Side-chain replacements in a nanobody against a GAF domain-containing protein

The target, a GAF domain-containing protein from Robbsia andropogonis: MERFGEALTHVRSLAPTLNTAGVIPLVVENIGQCLNLRNGFLLLLNTKENVYAAKVTYGEGVRDHLVDLRFNAGFEDNIFHQALGSRNPTFFQDIRADSFVHRVPEWYKTAFPTARSIVFVPVHLNDRCIALFCGTWGAIAASRPLLHGESQSVKALADEISRSLERSIRR

The starting binder, a nanobody (VHH) of 117 residues: DVQLVESGGGVVQPGGSLRLSCVASGYTRYLYRMGWYRQAPGKEREKVAHINIFGRTDYADSAKGRFTISRDESKNTVYLQMNSLRPEDTAAYYCRAYLVVKQVYYWGQGTLVTVSS

Here is the predicted structure of the unmutated complex.
């Protein structure tokens, strides 16, 4: 919790001096470091193509998969679309468990074949999910779900992206 | 536009100690991860230790218990204290920093450590 407070203060002090293209990787890095993630990526909504596609990554090696980290915004019964339906972070403790394995898209399993725990952090502008962060601890499942305070803190960090967009519109 | 300059390398006998320094200059406010890598002759470059802006450290197994990474934010400097040195620690040691807002890594030129009797 102390590291989340430090991260949010740090991001808020720097974000006004950056355009949104700089704020996004700053937020993604802070989320990854605060949660001690191994890998992650942030999908941005492309409204013309109706696709969520990854633009910013966390952790080593993720950029090699960048072009494959995408999905259609239209509904499918999988964990990514489940996360889009929430305004709050969503946590899956072990996606290799029988109850979840069939709900994980093949493009994700190809890029992260050993991933177990996944966290999703949506970003809304008004009532639309404009970005979705997806992070994993890799082959080692998280020992517990996120605490409520942790979920609130990562949501606050991610909301700095929408605050940055709001600033650029008013300018 | 970050520059990293290492120092503190040299020749030391087995069991000895060295302290490496890496001074960062330029666009340093957004350096979120800094660390040390090493490359022995004929081997691939490997991680030794990392430190992030919150002080959390991560060590390769070969370094645990013997090496300590630390950071002095006021001097934009990262240190590697190497104790109980062994001949297999002989390598060029490189500082690496991650500039988060551009998602780019920067490397230093390296400093040579030789452990021999």
């Amino acid at each position: 919790m102390e590291r989340f407070g430090e991260a949010l203060t740090h991001v808020r002090s720097l974000a006004p001096t950056l355009n949104t293209a700089g704020v996004i990787p700053l937020v993604v890095e802070n989320i990854g470091q605060c949660l001690n993630l191994r890998n992650g990526f942030l999908l941005l909504l492309n409204t013309k193509e109706n696709v969520y596609a990854a633009k910013v990554t966390y952790g080593e090696g993720v950029r090699d998969h960048l072009v494959d980290l995408r999905f259609n915004a239209g509904f499918e019964d999988n964990i990514f679309h489940q996360a889009l339906g929430s305004r709050n972070p969503t946590f899956f403790q072990d996606i290799r468990a029988d109850s979840f394995v069939h709900r994980v898209p093949e493009w994700y399993k190809t890029a992260f074949p050993t991933a177990r725990s996944i966290v999703f952090v949506p970003v809304h502008l008004n009532d639309r999910c404009i970005a979705l962060f997806c992070g994993t601890w890799g082959a080692i499942a998280a020992s517990r779900p996120l605490l409520h305070g942790e979920s609130q803190s990562v949501k606050a960090l991610a909301d700095e992206i929408s605050r940055s967009l709001e600033r650029s519109i008013r300018r | 536009d970050v520059q990293l300059v290492e120092s503190g390398g040299g020749v030391v006998q087995p069991g000895g100690s060295l302290r490496l320094s890496c001074v960062a200059s330029g666009y340093t406010r957004y350096l979120y991860r800094m660390g040390w890598y090493r490359q022995a002759p004929g081997k691939e470059r490997e991680k030794v230790a990392h430190i992030n802006i919150f002080g959390r450290t991560d060590y390769a197994d070969s370094a645990k218990g013997r090496f300590t990474i630390s950071r002095d934010e006021s001097k934009n400097t990262v240190y590697l204290q190497m104790n109980s040195l062994r001949p297999e620690d002989t390598a060029a040691y490189y500082c690496r920093a991650y500039l988060v807002v551009k998602q780019v890594y920067y490397w230093g030129q390296g400093t040579l450590v030789t452990v021999s009797s």

None of these binders was made or assayed, and every structure and binding effect is a prediction. Residues are numbered sequentially along each chain, without an antibody numbering scheme.

The site was largely helical. In the binder's CDR1, Y30 lay against target L14 and L18, and R33 formed a salt bridge with target E29. Binder Y32 nestled among target H10, L26, E29 and N30, hydrogen bonding to H10 and N30 and, through the backbone, to Q33. In CDR2, N52 hydrogen bonded to target Q33, F54 covered target E6 and A7, and R56 reached target Q33 and N36. In CDR3, Y98 and V100 rested on target E29, Q103 met target P25, V56 and T57, and R96 and Y105 engaged target E60. Each variant was built on the running best and compared with it, beginning with the starting design.

1. Following Y32L and V100K, the complex showed greatly impaired predicted binding. No reliable pose emerged, so only the old contacts could be interpreted. Leucine lacked both the ring and the hydroxyl that binder Y32 had used around target H10 and N30. Lysine put a charge where binder V100 had lain against target L26 and E29. Either change could have been responsible, and neither was kept.

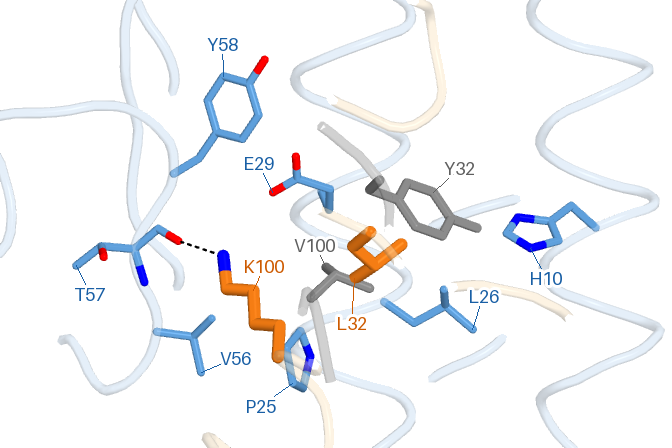
Y32L and V100K near target H10, L26 and E29, with old side chains in gray, new ones in orange and target residues in blue. Each close-up shows one of several predicted models, with close polar atoms joined by dashes; only those that persist from model to model count as bonds in the text.

2. Under R29F, Y98R and Q103D, binding was predicted to be far worse, and the binder could not be placed with confidence. Binder R29 had only grazed target L14, whereas Y98 had leaned on target E29 and Q103 had hydrogen bonded to the backbone of target T57. Aspartate cannot donate a hydrogen bond as glutamine does, a possible cost that could not be separated from the other replacements.

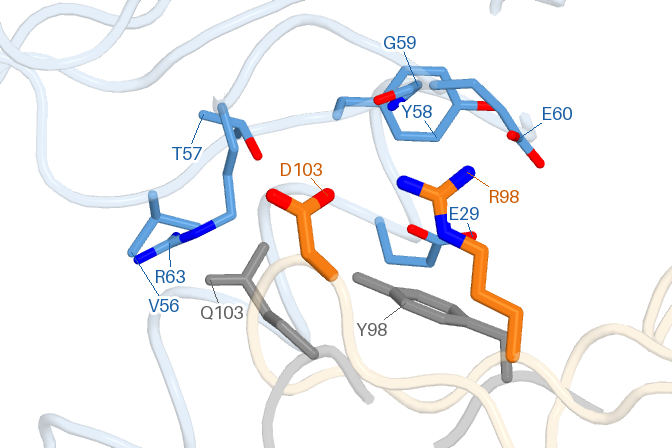
Q103D and Y98R laid onto the earlier design's pose, near target E29, V56, T57 and E60.

3. Model output for Y30W and Y32F indicated impaired binding to the target. Neither new CDR1 ring held a lasting contact, so the packing on target L14 and L18 disappeared along with the hydrogen bonds to target H10 and N30. CDR3 also loosened from target L26 and E29. Gains by CDR2 at target R3, Q33 and N36 apparently did not compensate.

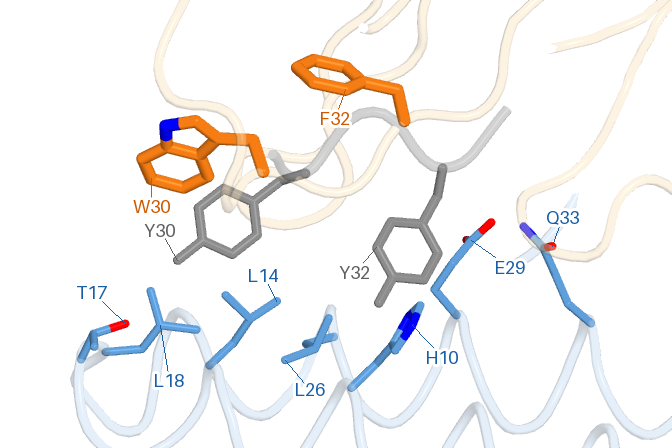
Y32F and Y30W near target H10, L14, L18 and L26.

4. In our computational screen, Y32F with I53M was predicted to leave binding about unchanged. Binder F32 again had no stable contact, and CDR3 lost its polar links to target E60. However, where binder I53 had only brushed the target, M53 packed against target N30 and Q33, with a backbone hydrogen bond to Q33. Binder R56 also no longer lay close to the like charge of target R3. These gains may have offset the losses, but the starting design remained the running best.

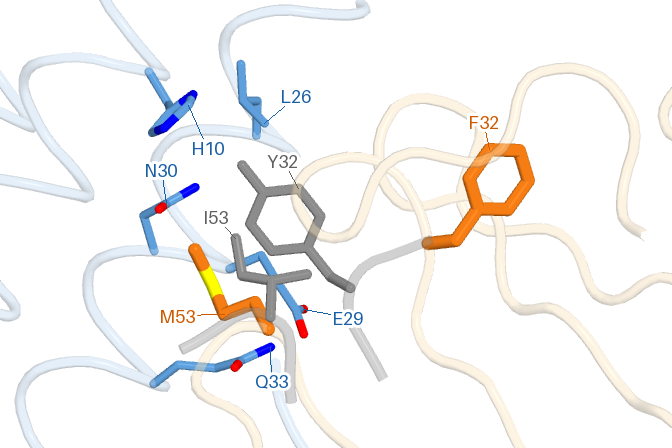
Y32F and I53M near target H10, N30 and Q33.

5. Following R33S and Y98Q, modelled binding was severely impaired, with no dependable pose. Both original residues had contacted target E29, binder R33 through a salt bridge and Y98 through packing. Removing the charge and the ring together may have left that glutamate poorly supported, although the pair did not reveal what either replacement would do alone.

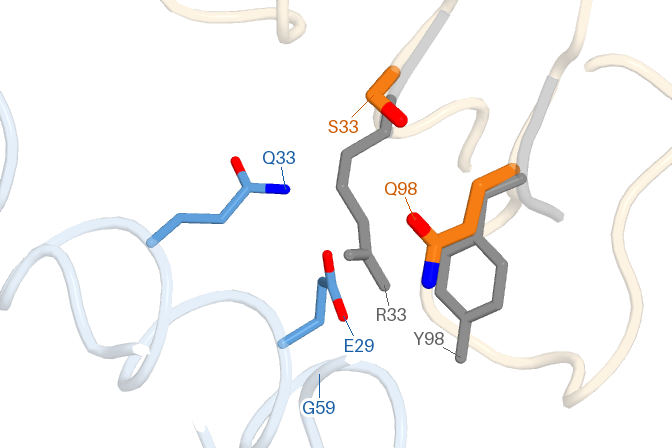
R33S and Y98Q laid onto the earlier design's pose, near target E29, Q33 and G59.

6. Under R29K, predicted binding was essentially unaffected. The binder's arginine had skimmed target L14, and the lysine skimmed target H10, while binder F54 gained a contact with target R3. A swap that preserved the charge at a loosely engaged position plausibly had little to disturb. It was not carried forward.

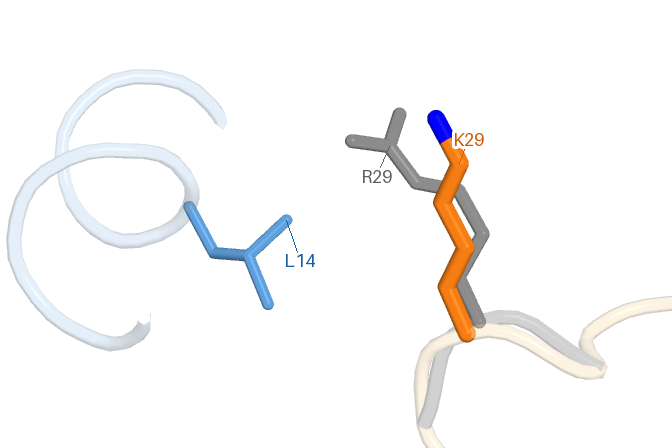
R29K beside target L14.

7. For F54L and Y105V, the model output was weaker binding. Binder L54 still touched target A7 but exchanged target E6 for R3. Valine at binder position 105 had no hydroxyl to offer target E60, and the salt bridge from binder R96 to that glutamate vanished too. Similar losses at E60 had been tolerated in variant 4, so the missing ring at position 54 may have contributed.

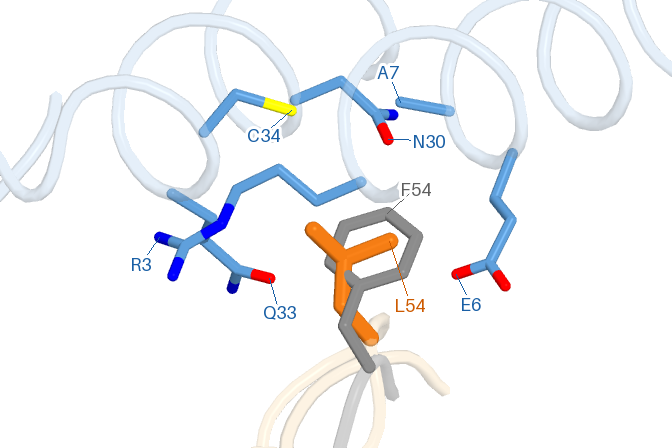
F54L near target R3, E6, A7 and Q33.

8. In the screen, Y32K, R96L and Y105H were together predicted to weaken binding drastically. No credible pose was obtained. A flexible, charged lysine seemed a poor substitute for the broad ring of binder Y32 beside target L26. The other replacements altered both binder partners of target E60, so the cause remained unresolved.

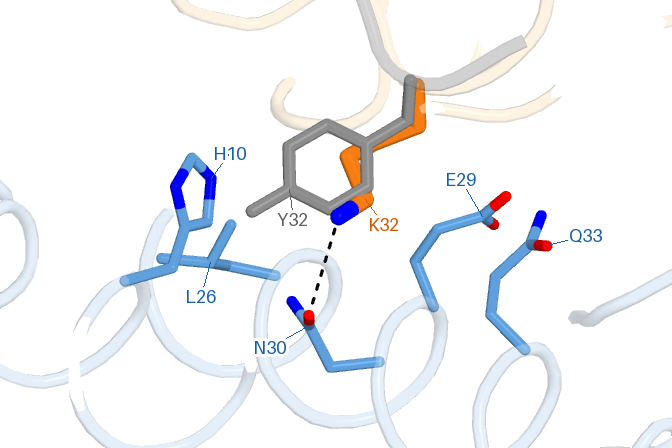
Y32K near target H10, L26, E29 and N30.

9. Following Y30I, N52D and Q103K, the complex showed much poorer predicted binding and no settled arrangement. Isoleucine shortened the binder side chain facing target L14 and L18. Aspartate replaced an amide that had hydrogen bonded to target Q33, and lysine brought a charge to the position beside nonpolar target P25 and V56. None could be singled out.

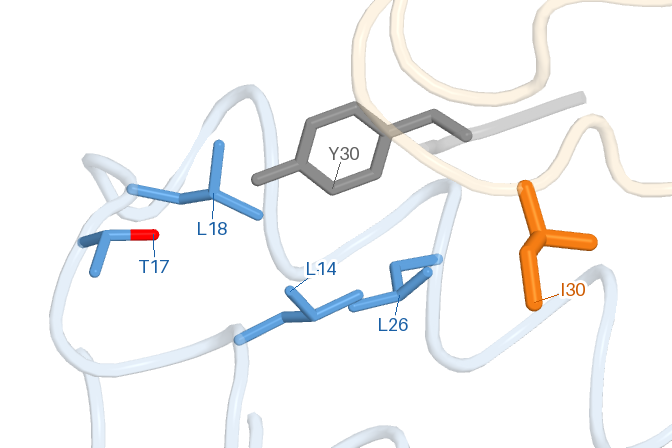
Y30I laid onto the earlier design's pose, near target L14, T17, L18 and L26.

10. Under Y30W alone, binding was computed to be worse. The tryptophan packed against target L14 and L18 as the tyrosine had, but binder Y32 lost its hold on target N30, and binder Y98 came away from target E29. The larger ring seemingly kept its own contacts at its neighbours' expense. It may also have accounted for some of the decline in variant 3.

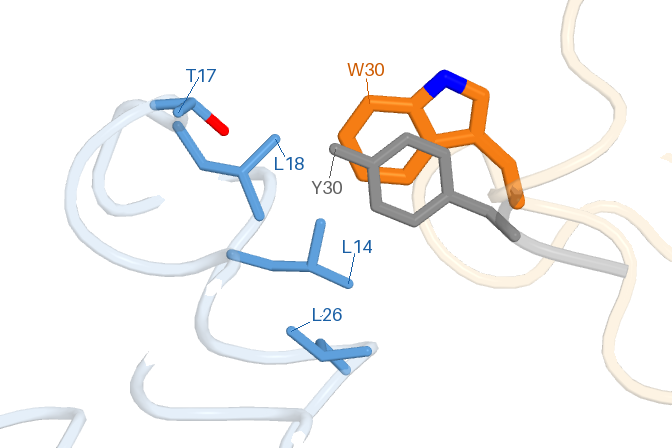
Y30W near target L14, T17, L18 and L26.

11. Model output for Y32R and R96Y pointed to sharply impaired binding, without a trustworthy pose. Arginine might have paired with target E29, but it could hardly reproduce the fit of binder Y32 among target H10, L26 and N30. Tyrosine at binder position 96 also removed the charge facing target E60. As with leucine and lysine, the loss of the ring at position 32 was suggestive but not isolated.

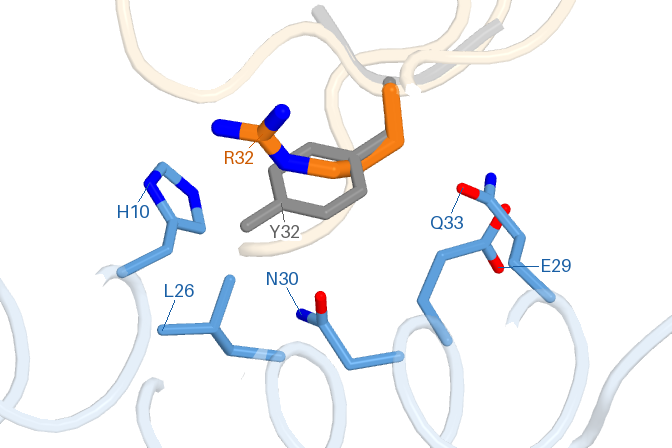
Y32R near target H10, L26, E29 and N30.

12. In our screen, Y30I with Q103K was predicted to weaken binding greatly. The pose was again undetermined, showing that the decline in variant 9 had not required N52D. A charge beside target P25 and V56 was one plausible cause, and reduced coverage of target L14 and L18 was another.

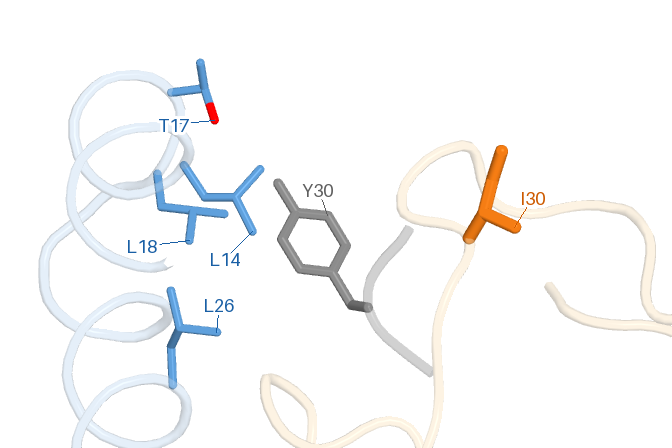
Y30I laid onto the earlier design's pose, beside target L14 and L18.

13. Following R33S alone, the complex showed improved predicted binding. Serine made no persistent contact, so the salt bridge to target E29 was lost. Binder Y32 left target H10 and L26 and packed on Q33, while binder R29 reached target T17 and binder F54 reached target H10. These shifts did not clearly explain the gain, but the salt bridge was evidently dispensable here, which turned suspicion in variant 5 toward Y98Q or the combination. This variant became the running best.

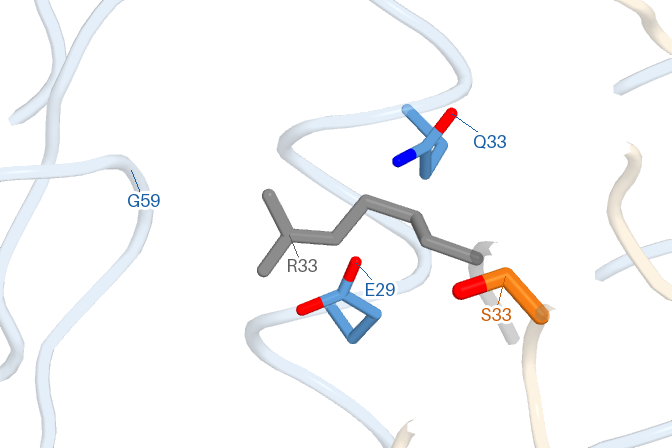
R33S near target E29, Q33 and G59.

14. Under R29K and Y30V, binding was expected to be far worse. In the running best, binder R29 had packed against target T17, and Y30 had hydrogen bonded to T17 while covering target L14 and L18. Lysine only grazed T17, valine held no contact, and binder Y32 lost its hydrogen bond to target N30. Since R29K had been neutral before, the short valine was the likelier cause, though that earlier comparison used a different background.

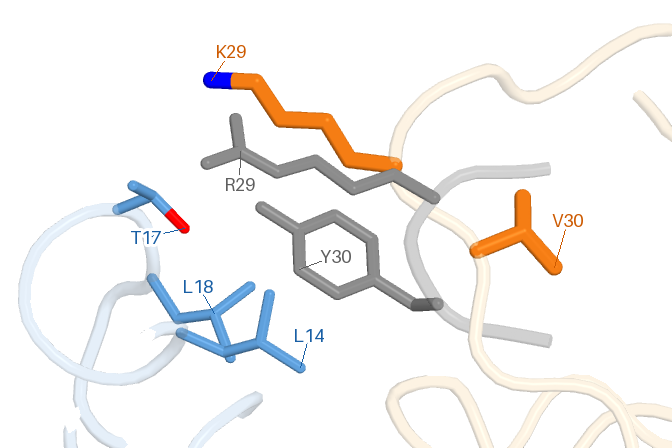
Y30V and R29K near target L14, T17 and L18.

15. For S33R, I53Y and L99D, the model output was improved binding. The restored binder R33 again paired with target E29. Binder Y53 kept the isoleucine's packing on target H10 and added a hydrogen bond to it, plus a backbone hydrogen bond to target Q33. Binder Y32 regained target H10 and L26, although CDR1 let go of target T17 and L18. Neither leucine nor aspartate at binder position 99 steadily touched the target. A ring against the histidine was an attractive explanation, but the credit could not be divided. All three replacements entered the running best.

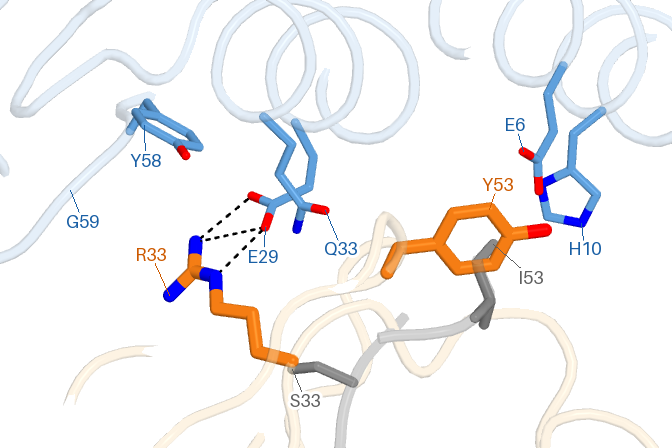
I53Y and S33R near target H10, E29 and Q33.

16. In the screen, Y30I with Y53F was predicted to strengthen binding. Binder F53 retained the packing on target H10 and the backbone hydrogen bond to target Q33, suggesting that the hydroxyl was unnecessary. Binder Y32 also stopped hydrogen bonding to H10. Binder I30 only brushed target L14, but binder R29 now packed there and hydrogen bonded to target S13 and, through the backbone, H10. The smaller neighbour may have made room for it. Tolerance of I30 here cast suspicion on Q103K in variants 9 and 12, though the surroundings had changed. Both replacements were carried forward.

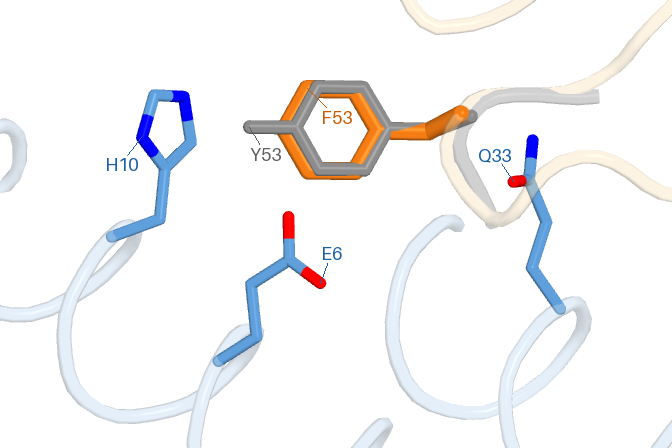
Y53F near target E6, H10 and Q33.

17. Following R29N, Y32V and R56D, predicted binding was greatly impaired. The pose shifted, and none of the shorter side chains held a lasting contact. The binder lost the links from R29 to target H10, S13 and L14, the central packing of Y32, and the hydrogen bond from R56 to target N36. Lost reach probably mattered, but each position's share was unknown.

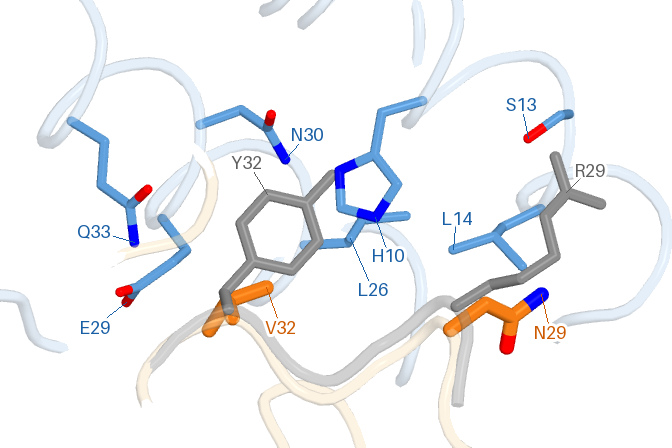
Y32V and R29N near target H10, S13, L14, L26 and N30.

The best design overall was variant 16, which carried Y30I, I53F and L99D relative to the start. It had a confidently modelled interface and far better predicted binding than the starting design.

Its sequence: DVQLVESGGGVVQPGGSLRLSCVASGYTRILYRMGWYRQAPGKEREKVAHINFFGRTDYADSAKGRFTISRDESKNTVYLQMNSLRPEDTAAYYCRAYDVVKQVYYWGQGTLVTVSS

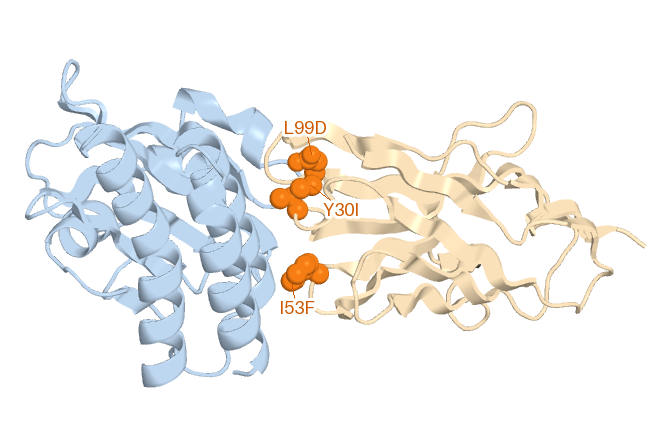
The whole final complex, with the target in pale blue, the binder in pale orange and side chains that differ from the start as orange spheres.

For this target, the predictions favored aromatic rings at the helical centre of the site. Binder Y32 sat among target H10, L26, E29 and N30, F53 lay against target H10, and F54 covered target R3, E6, A7, Q33 and C34. Phenylalanine at position 32 was tolerated only alongside I53M, and every variant with a nonaromatic residue there fared far worse, always with other replacements present.

Around this core, the favored design placed long basic side chains on polar partners: binder R29 on target S13, R33 on target E29, R56 on target N36, and framework K75 on target E6. The R33 salt bridge was optional in at least one background, and the final interface did without target E60. In CDR3, uncharged binder V100, V101 and Q103 covered the nonpolar patch of target L18, P25 and L26.

The predictions argued most directly against tryptophan at binder position 30, where tyrosine or, in the final setting, isoleucine served. On the less certain evidence of combined replacements, they also favored avoiding valine at position 30, loss of the ring at 32, 54 or 98, and charge at 100 or 103.